Scientist: The target is a YozE SAM-like domain-containing protein, known from a marine sediment metagenome, and the binder is a nanobody. Both chains are numbered sequentially from their first residue.

Target sequence: MRTKYTEDFEMFWKNWPGRYNPDGPARKVGKRDAFEIWKTMDDEDRQDAISVLERVSYIGTKYLPDAHRWLKRRMWEDCLKT

Starting nanobody sequence: QVQLQESGGGLVMTGGSLRLSCAVSGRPILGWTIAWFRQAPGKEREFVSGMIILTKSTYSADSVKDRFTISRDKTKNTVYLQMNSLKPEDTAVYYCAAKPLKSRTVSTKPEDYDYWGQGTQVTVSS

In silico complex, binder last:
Amino acid sequence: MRTKYTEDFEMFWKNWPGRYNPDGPARKVGKRDAFEIWKTMDDEDRQDAISVLERVSYIGTKYLPDAHRWLKRRMWEDCLKT
Amino acid sequence: QVQLQESGGGLVMTGGSLRLSCAVSGRPILGWTIAWFRQAPGKEREFVSGMIILTKSTYSADSVKDRFTISRDKTKNTVYLQMNSLKPEDTAVYYCAAKPLKSRTVSTKPEDYDYWGQGTQVTVSS
């Protein structure tokens, strides 16, 4: 069975930076795992996570976790403080 | 949780220009769809122009699409409506409104928007 991702999650995923890859597109892994966390979030949390995506992209370091870990740890809250 | 404040309205002659601002506080605007509506006396509130902030995708009513431009400044958490070639029929109270990003479509229905500003008057004289 194919996972049917919601439109807001697809926009989040498309804009998630992934790991820098000098030889091609940024590497993104764990889309289904990230969606499983996404499904548990309320609307406010989802909007807050989207709201900080440009700040996440700006950091662009090897210390950026995969999207599912970032969501599970509620890391968008740290970005909102600034 | 989200508060919107319009500014930039005023009196202008036909053919003139105004730029409206919608300052958003409480949350960064990137996760929202933000739209401008207007209401003339005795008429229903009507859609003017809107933007999906994340993607910069815009949609404008046919009556204004070649004269009005919606834009954003994320660092100021503000959305703008540049209104050019103004006509007397553009006279109205202009409102900005916000809804959570859930779709790639800019809704034109006022009832779909959760948060509203208090409005700013635009008057276009002959």
């Amino acid at each position: 069975m194919r996972t049917k991702y919601t439109e807001d999650f697809e926009m989040f995923w498309k804009n998630w930076p992934g790991r820098y890859n000098p030889d091609g597109p940024a590497r993104k892994v764990g889309k289904r795992d990230a969606f499983e966390i996404w499904k548990t979030m309320d609307d406010e949390d989802r909007q807050d996570a989207i709201s900080v995506l440009e700040r996440v992209s700006y950091i662009g370091t090897k210390y950026l976790p995969d999207a599912h870990r970032w969501l599970k740890r509620r890391m968008w809250e740290d970005c909102l403080k600034t | 949780q989200v508060q919107l404040q319009e500014s930039g309205g005023g009196l202008v002659m036909t053919g003139g220009s105004l730029r409206l601002s919608c300052a958003v506080s409480g949350r960064p605007i990137l996760g929202w769809t933000i739209a401008w509506f207007r209401q003339a006396p005795g008429k229903e509130r009507e859609f003017v122009s809107g933007m999906i902030i994340l993607t910069k995708s815009t949609y404008s009513a046919d009556s204004v699409k070649d004269r009005f431009t919606i834009s954003r400044d994320k660092t100021k958490n503000t959305v703008y409506l540049q209104m050019n070639s103004l006509k007397p029929e553009d006279t109205a109270v202009y409102y900005c409104a916000a809804k959570p990003l859930k779709s790639r479509t800019v809704s034109t229905k006022p009832e779909d928007y959760d948060y509203w500003g208090q409005g700013t008057q635009v008057t276009v004289s002959s």

Colleague: Every structure here is computed, and every ranking is read from how a structure prediction model scores the modelled interface; nothing has been measured, so real binding remains unknown.

Scientist: Take Leu54Val first, in CDR2 of the nanobody. It swaps one aliphatic side chain for a shorter one. How does the mutant fare?

Colleague: It ranks worse, so the parent sequence stays as it is. In the parent sequence, Leu54 rests against Met11, Asn15 and Ile50 of the target. With Val54, the model no longer places this residue confidently against the target. Valine is just as greasy but smaller, so lost reach into that mostly hydrophobic patch is a plausible reason.

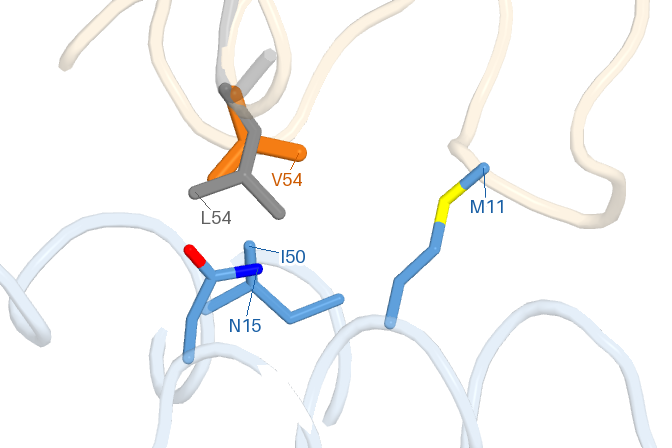
Leu54Val in close-up, with the old side chain in gray, the new one in orange and target residues Met11, Asn15 and Ile50 in blue. Throughout, dashed lines are the polar contacts of just the one model drawn; a bond that most other predictions lack is treated as absent in the text.

Scientist: Next is Pro100Tyr, in CDR3. A compact ring gives way to a large aromatic side chain with a hydroxyl group. What happens?

Colleague: This mutant ranks better, and Tyr100 is carried forward. Pro100 touches only Gln47 of the target, whereas Tyr100 covers Asp43, Glu44 and Gln47. The nanobody's Pro28, in CDR1, also gains a backbone hydrogen bond to Gln47. The likely benefit is size: a larger side chain can cover more of this polar, acidic stretch.

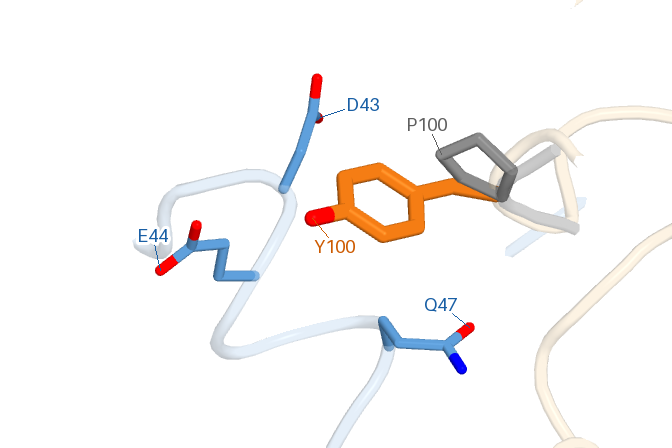
Pro100Tyr in close-up, with target residues Asp43, Glu44 and Gln47.

Scientist: Now a pair of neighbours in CDR1: Leu30Ile + Gly31Leu. One changes the shape of an aliphatic side chain; the other puts a side chain where there was none. Is the pair tolerated?

Colleague: No, predicted binding is far weaker, and the parent sequence is kept. Before the change, Leu30 packs against the target's Ser51 and Glu54, while Gly31 makes a backbone hydrogen bond to Ser51. Afterwards neither residue has a position the model trusts. Leucine's added bulk at position 31 may be the problem, but this mutant cannot separate the two substitutions.

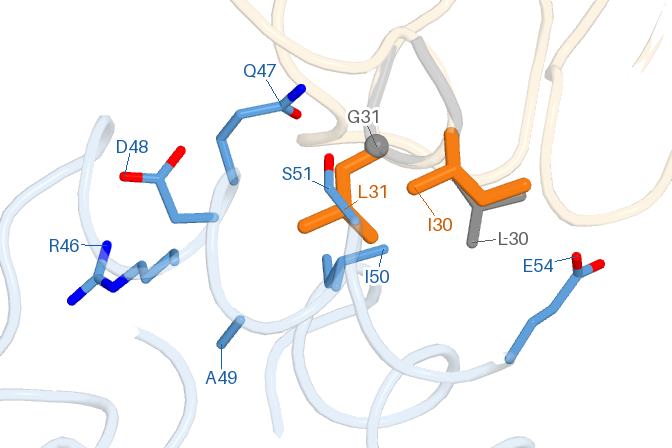
Leu30Ile + Gly31Leu laid onto the earlier design's pose, with target residues Arg46, Gln47, Asp48, Ala49, Ile50, Ser51 and Glu54.

Scientist: What about Pro28Leu + Thr55Ile? The first is in CDR1, the second in CDR2, and both bring in a flexible or branched aliphatic side chain.

Colleague: Predicted affinity is far higher, and both substitutions join the parent sequence. Leu28 keeps the backbone hydrogen bonds to the target's Gln47 and Ser51 and still packs on Ser51, but trades contact with Leu80 for contact with Arg55. Thr55 had no steady target contact; Ile55 reaches Met11. Nearby, Leu30 gains Leu53, while Ser103 in CDR3 loses its hydrogen bond to Glu7. The extra hydrophobic contact probably helps, though the credit can't be divided between the two.

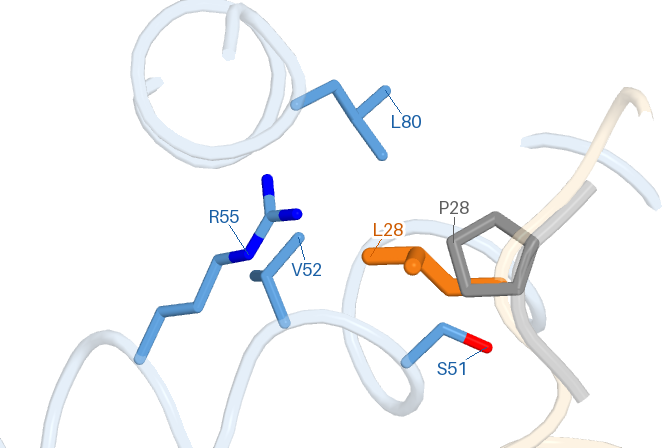
Pro28Leu in close-up, with target residues Ser51, Val52, Arg55 and Leu80.

Scientist: Staying in CDR1, consider Trp32Tyr, one aromatic side chain for a smaller one with a hydroxyl group.

Colleague: The substitution is predicted to be harmless, ranking about level with the parent sequence, which is left unchanged. Trp32 packs on the target's Gln47, and Tyr32 does the same. Ser103 regains its hydrogen bond to Glu7, yet the ranking hardly moves. The simplest inference is that one contact with Gln47 doesn't demand tryptophan's full size.

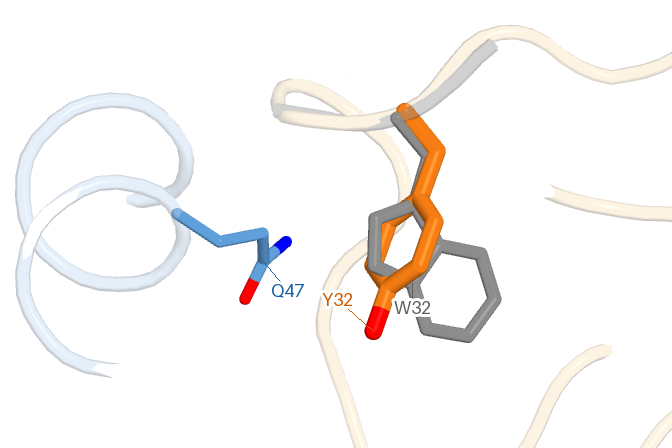
Trp32Tyr in close-up, with target residue Gln47.

Scientist: Then two CDR3 positions together: Leu101Val + Arg104Ser. Both side chains get shorter, and the second also gives up a positive charge.

Colleague: There is little to choose between this mutant and the parent sequence, so nothing is carried forward. Leu101 touches the target's Met11 and Ile50; Val101 keeps only Met11. Arg104 packs on Met11 and makes a backbone hydrogen bond to Glu7; Ser104 keeps only that bond. Since a backbone bond doesn't depend directly on the side chain, its survival may soften the loss, but the pair gives no verdict on either change alone.

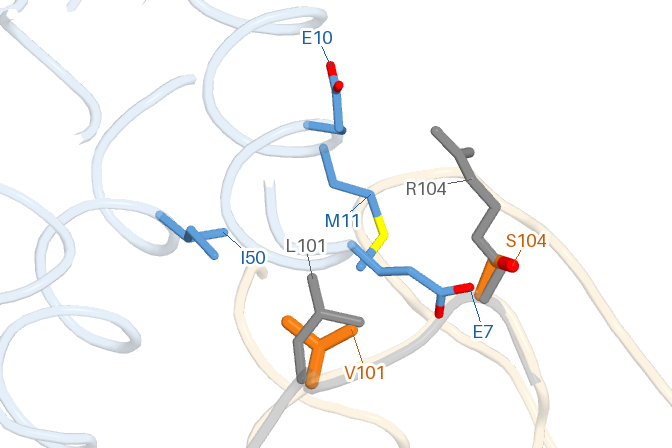
Leu101Val + Arg104Ser in close-up, with target residues Glu7, Glu10, Met11 and Ile50.

Scientist: Back to position 100 in CDR3, now with Tyr100Thr. The hydroxyl group stays, but the aromatic ring goes.

Colleague: That ranks far worse, and Tyr100 remains. Tyr100 spans the target's Asp43, Glu44 and Gln47, while Thr100 is left without a reliable placement at the interface. Keeping a hydroxyl group is evidently not enough in the model; the small side chain probably can't replace the surface the ring covered.

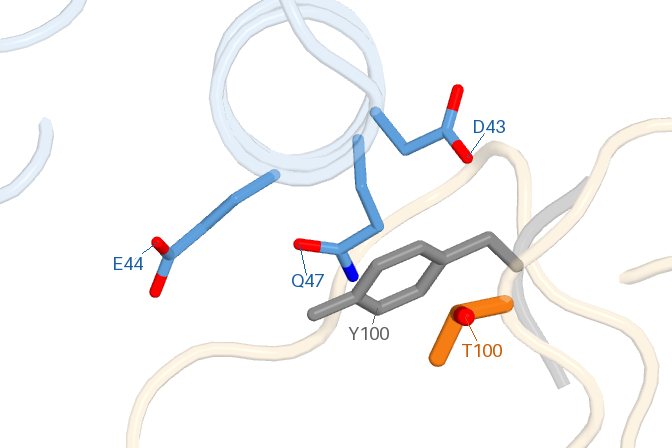
Tyr100Thr laid onto the earlier design's pose, with target residues Asp43, Glu44 and Gln47.

Scientist: And Tyr100Pro at the same position? This restores the starting residue, but in a parent sequence that now has Leu28 and Ile55.

Colleague: Predicted binding is weaker, so Tyr100 stays again. Pro100 holds on to Gln47 but gives up Asp43 and Glu44. Elsewhere on the nanobody, Leu28 loses its backbone hydrogen bond to Gln47, and the framework residue Lys74 no longer packs on Glu54. Proline's smaller surface fits the narrower contact, in line with the earlier gain from tyrosine.

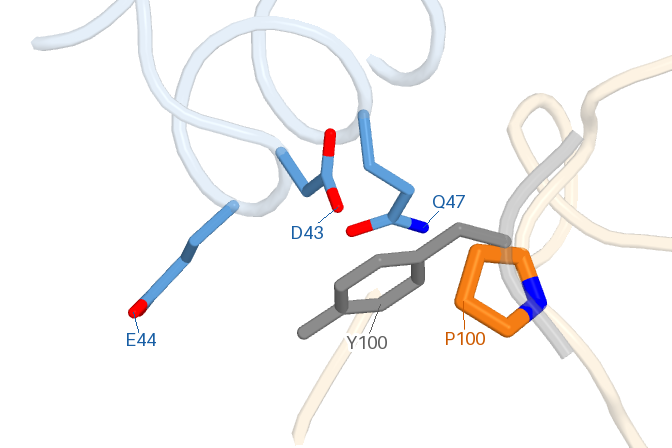
Tyr100Pro in close-up, with target residues Asp43, Glu44 and Gln47.

Scientist: Let's turn to Arg27Thr + Leu28Ser in CDR1. A positive charge and a greasy side chain are both replaced by small polar ones.

Colleague: The mutant ranks far worse and is not adopted. Arg27 forms salt bridges with the target's Glu44 and Asp48 and packs on Glu44 and Gln47; Thr27 manages only a hydrogen bond to Gln47. Ser28 keeps Ser51 and the backbone bond to Gln47, but loses Arg55 and the backbone bond to Ser51. Contacts from Leu30 to Leu53, Gly31 to Ser51 and Arg72 to Glu54 disappear too. Losing a positive charge beside acidic residues is a likely part of the cost, though the two changes came together.

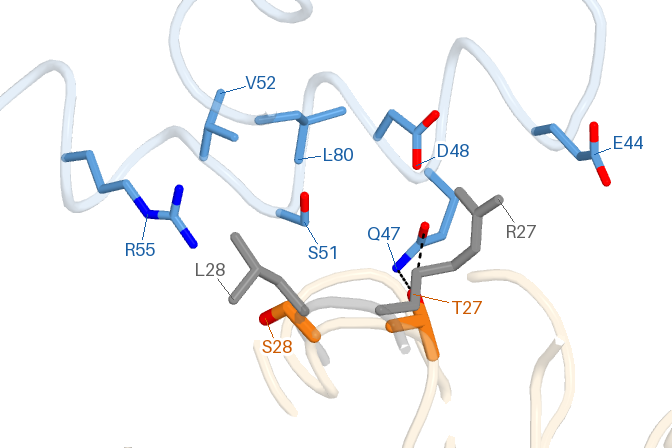
Arg27Thr + Leu28Ser in close-up, with target residues Glu44, Gln47, Asp48, Ser51, Val52, Arg55 and Leu80.

Scientist: Another CDR1 pair is Leu28Pro + Trp32Phe. Proline returns at position 28, and a smaller aromatic side chain goes in at 32.

Colleague: It ranks worse, and the parent sequence is retained. Pro28 still packs on the target's Ser51 and regains Leu80, but it loses Arg55 and the backbone hydrogen bond to Ser51. Phe32 keeps Gln47. Ser103 gains its bond to Glu7, while Leu30 loses Leu53, Gly31 loses its backbone bond to Ser51, and Lys102 stops packing on Asp43. Those scattered losses fit the lower ranking, but don't show which substitution is responsible.

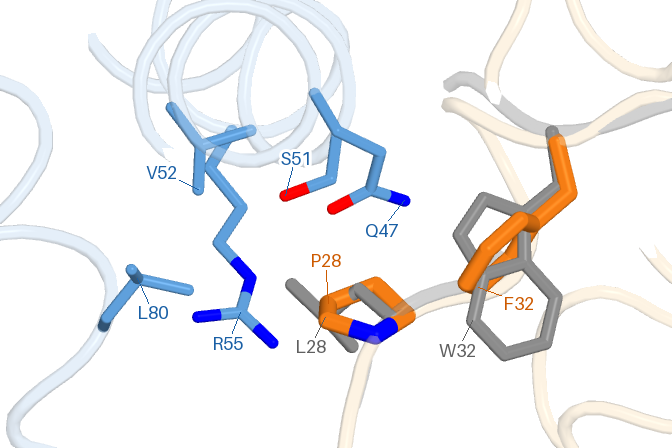
Leu28Pro + Trp32Phe in close-up, with target residues Gln47, Ser51, Val52, Arg55 and Leu80.

Scientist: In CDR3, how about Leu101Phe on its own, an aliphatic side chain for a bulkier aromatic one?

Colleague: This one is predicted to be harmful, so Leu101 stays. Leu101 sits against the target's Met11 and Ile50. Phe101 keeps Met11 but leaves Ile50 and packs on Glu7 and Asp8 instead. Swapping a hydrophobic neighbour for two acidic ones is probably a poor bargain for a greasy ring.

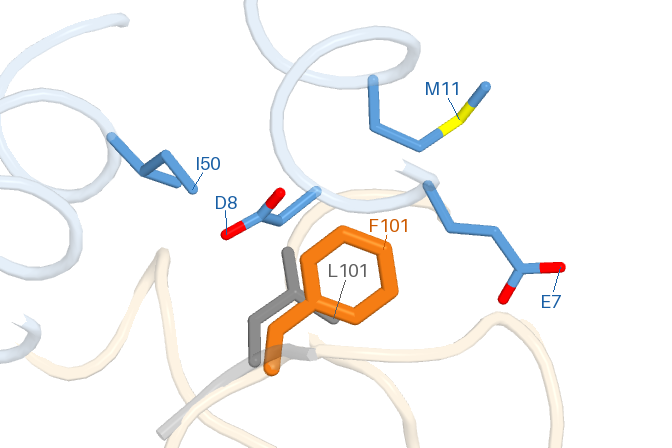
Leu101Phe in close-up, with target residues Glu7, Asp8, Met11 and Ile50.

Scientist: Return to CDR1 with Trp32Met, where a flexible, unbranched side chain takes the place of the aromatic one.

Colleague: Here the mutant ranks better, and Met32 enters the parent sequence. Its own contact is unchanged, since Trp32 and Met32 both pack on the target's Gln47. Ser103 gains a hydrogen bond to Glu7, but Leu28 and Gly31 each lose a backbone bond to Ser51. The contacts alone don't explain the improvement.

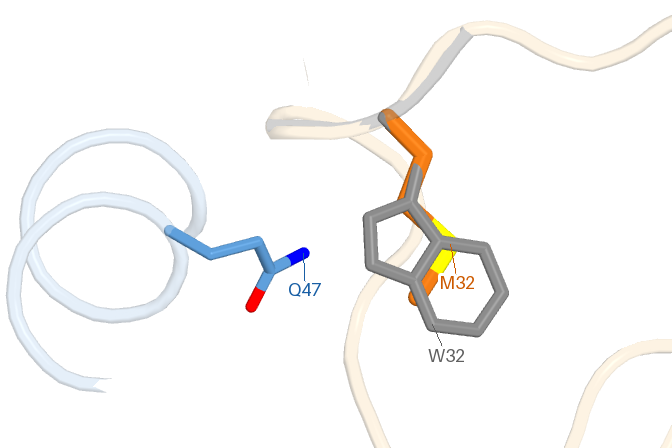
Trp32Met in close-up, with target residue Gln47.

Scientist: What does Gly31Glu do, placing a long, negatively charged side chain on the CDR1 glycine?

Colleague: Predicted affinity is far lower, and Gly31 is kept. Gly31 only grazes the target's Gln47, Ile50 and Ser51, but Glu31 has no dependable position there at all. Glycine's lack of a side chain may be what lets the loop sit so close; a bulky replacement would then get in the way.

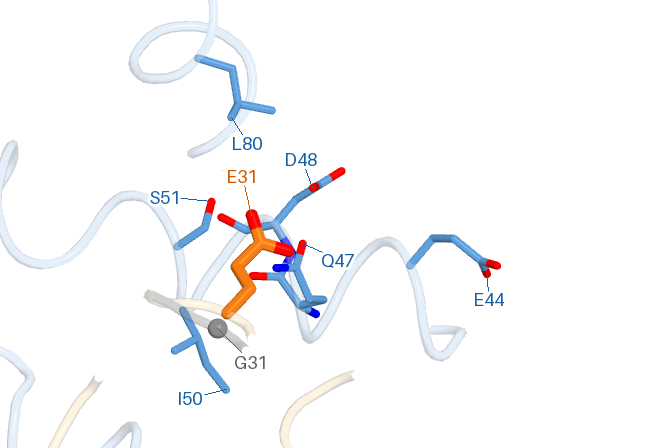
Gly31Glu laid onto the earlier design's pose, with target residues Glu44, Gln47, Asp48, Ile50, Ser51 and Leu80.

Scientist: Suppose the charge is reversed, with a CDR3 change alongside: Gly31Arg + Ser103Val. The second replaces a small polar side chain with an aliphatic one.

Colleague: The result is again far worse than the parent sequence, which doesn't change. Neither Arg31 nor Val103 is placed with confidence. That removes Gly31's light contacts and the hydrogen bond from Ser103 to the target's Glu7, a bond valine's side chain cannot make. Bulk at position 31 is a reasonable suspect, but the shared loss can't be assigned to one substitution.

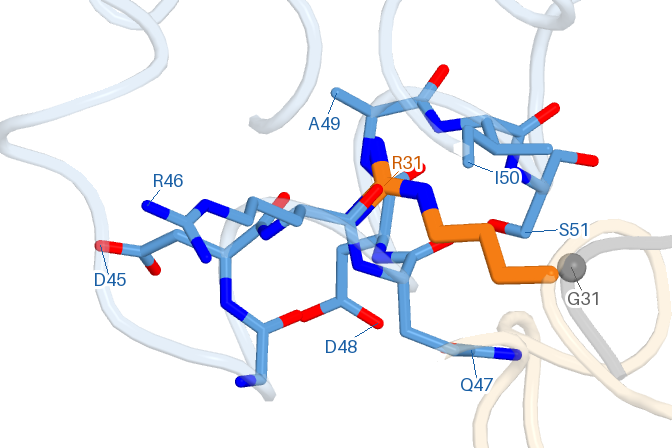
Gly31Arg laid onto the earlier design's pose, with target residues Glu44, Asp45, Arg46, Gln47, Asp48, Ala49, Ile50 and Ser51.

Scientist: Now Leu30Gly + Leu54Gln, one in CDR1 and one in CDR2. The first removes a greasy side chain; the second makes one polar.

Colleague: Predicted binding is much weaker, and both leucines stay. Leu30 packs on the target's Ser51, Leu53 and Glu54, while Gly30 offers only a backbone hydrogen bond to Ser51. Gln54 keeps Asn15 and Ile50 but loses Met11. Leu28 and Gly31 gain backbone bonds to Ser51, and these evidently don't compensate. Lost hydrophobic contact is the likely theme, with the shares unknown.

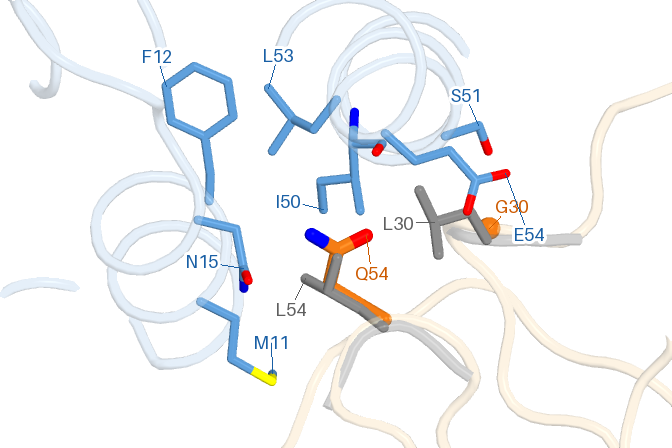
Leu30Gly + Leu54Gln in close-up, with target residues Met11, Phe12, Asn15, Ile50, Ser51, Leu53 and Glu54.

Scientist: Try two tyrosines, then: Leu54Tyr in CDR2 + Arg104Tyr in CDR3. Do larger aromatic side chains suit these places?

Colleague: Not according to the model: the mutant ranks far worse, and the parent sequence stands. Yet Tyr54 keeps Met11, Asn15 and Ile50 of the target and adds Leu53. Tyr104 keeps its backbone hydrogen bond to Glu7 and packs on both Glu7 and Met11. The one listed loss is Ser103's bond to Glu7, which seems too little to account for so large a drop.

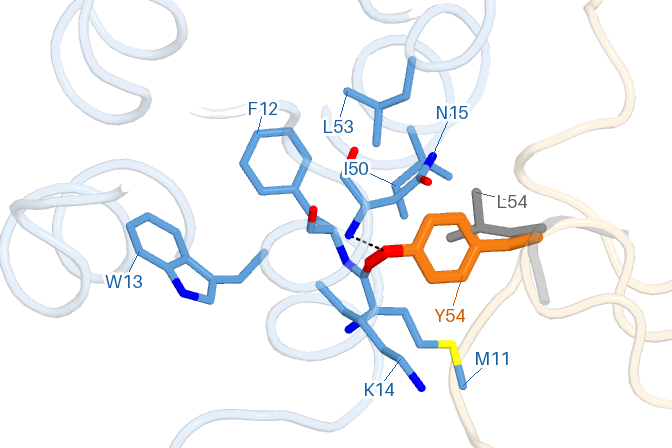
Leu54Tyr in close-up, with target residues Met11, Phe12, Trp13, Lys14, Asn15, Ile50 and Leu53.

Scientist: Gly31Leu appeared earlier beside Leu30Ile. What does it do alone?

Colleague: Alone, it also ranks far worse, so Gly31 remains. The glycine's slight contacts with the target's Gln47, Ile50 and Ser51 give way to a leucine the model cannot settle. An uncharged side chain fares no better than the charged ones, which points to bulk rather than charge as the common difficulty.

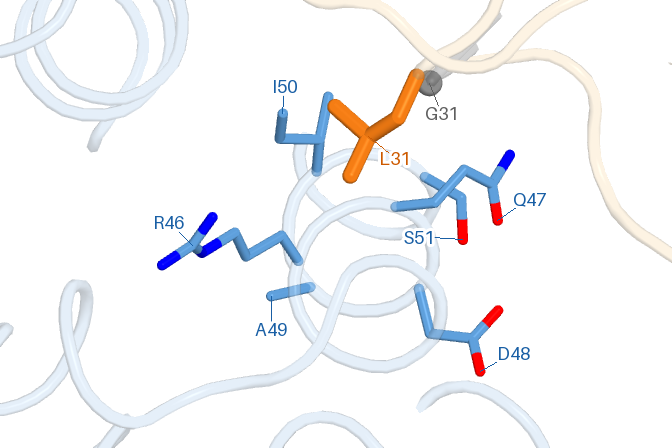
Gly31Leu laid onto the earlier design's pose, with target residues Arg46, Gln47, Asp48, Ala49, Ile50 and Ser51.

Scientist: And Lys102His in CDR3, replacing a long, positively charged side chain with a shorter one that is often neutral?

Colleague: It ranks worse, and Lys102 stays. Lys102 forms a salt bridge with the target's Asp43; His102 makes a hydrogen bond to that same residue. The partner is kept, but the full positive charge is probably the better match for an acidic side chain.

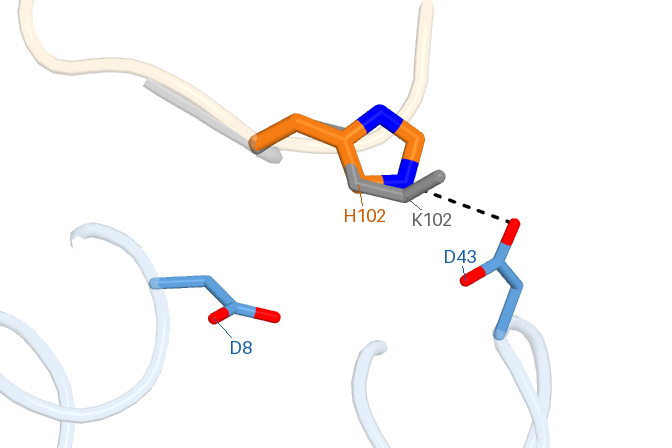
Lys102His in close-up, with target residues Asp8 and Asp43.

Scientist: That leaves which sequence as the overall best?

Colleague: The parent sequence carrying Pro28Leu, Trp32Met, Thr55Ile and Pro100Tyr. It ranks far better than the starting nanobody, and its predicted interface is confident.

Final nanobody sequence: QVQLQESGGGLVMTGGSLRLSCAVSGRLILGMTIAWFRQAPGKEREFVSGMIILIKSTYSADSVKDRFTISRDKTKNTVYLQMNSLKPEDTAVYYCAAKYLKSRTVSTKPEDYDYWGQGTQVTVSS

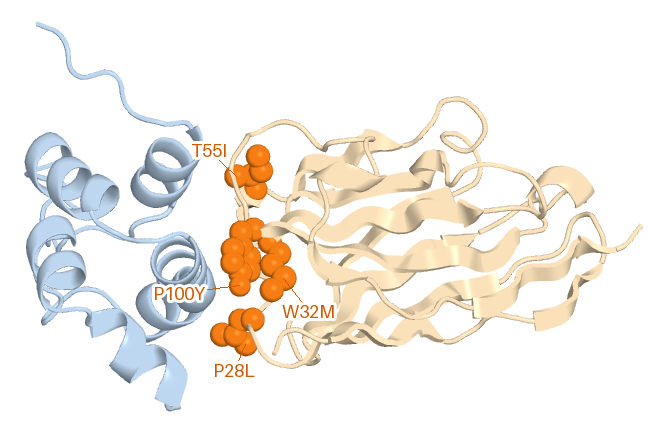
The whole final complex, with the target in pale blue, the nanobody in pale orange and the side chains that differ from the start as orange spheres.

Scientist: So what does this target want from a binder?

Colleague: The predictions favor a greasy centre with positive charge around it. Leu54 is best kept against the target's Met11, Asn15 and Ile50: valine ranks worse alone, and glutamine and tyrosine fail in pairs. Ile55 adds contact with Met11, and Leu30 covers Ser51, Leu53 and Glu54, though both were tested only in combinations. At position 101, leucine beats phenylalanine; valine is tolerated alongside Arg104Ser.

Scientist: And the more polar side of the interface?

Colleague: A large aromatic side chain is favored at position 100, where tyrosine outranks both proline and threonine beside Asp43, Glu44 and Gln47. Lysine suits position 102, facing Asp43. Arg27 bridges to Asp48 and Arg72 to Glu54, so keeping those charges looks sensible, though Arg27 was changed only with Leu28 and Arg72 was never varied.

Scientist: What about the rest of CDR1?

Colleague: Leave Gly31 bare: leucine and glutamate each rank far worse alone, and arginine does in a pair. Leu28 is favored over proline and serine, but only in paired tests. Position 32 is more forgiving, with methionine preferred and tyrosine about equal to tryptophan. Above all, avoid bulk at 31, a small side chain at 100, and trimming the leucine at 54. More contacts don't guarantee a better ranking, as the double tyrosine mutant shows.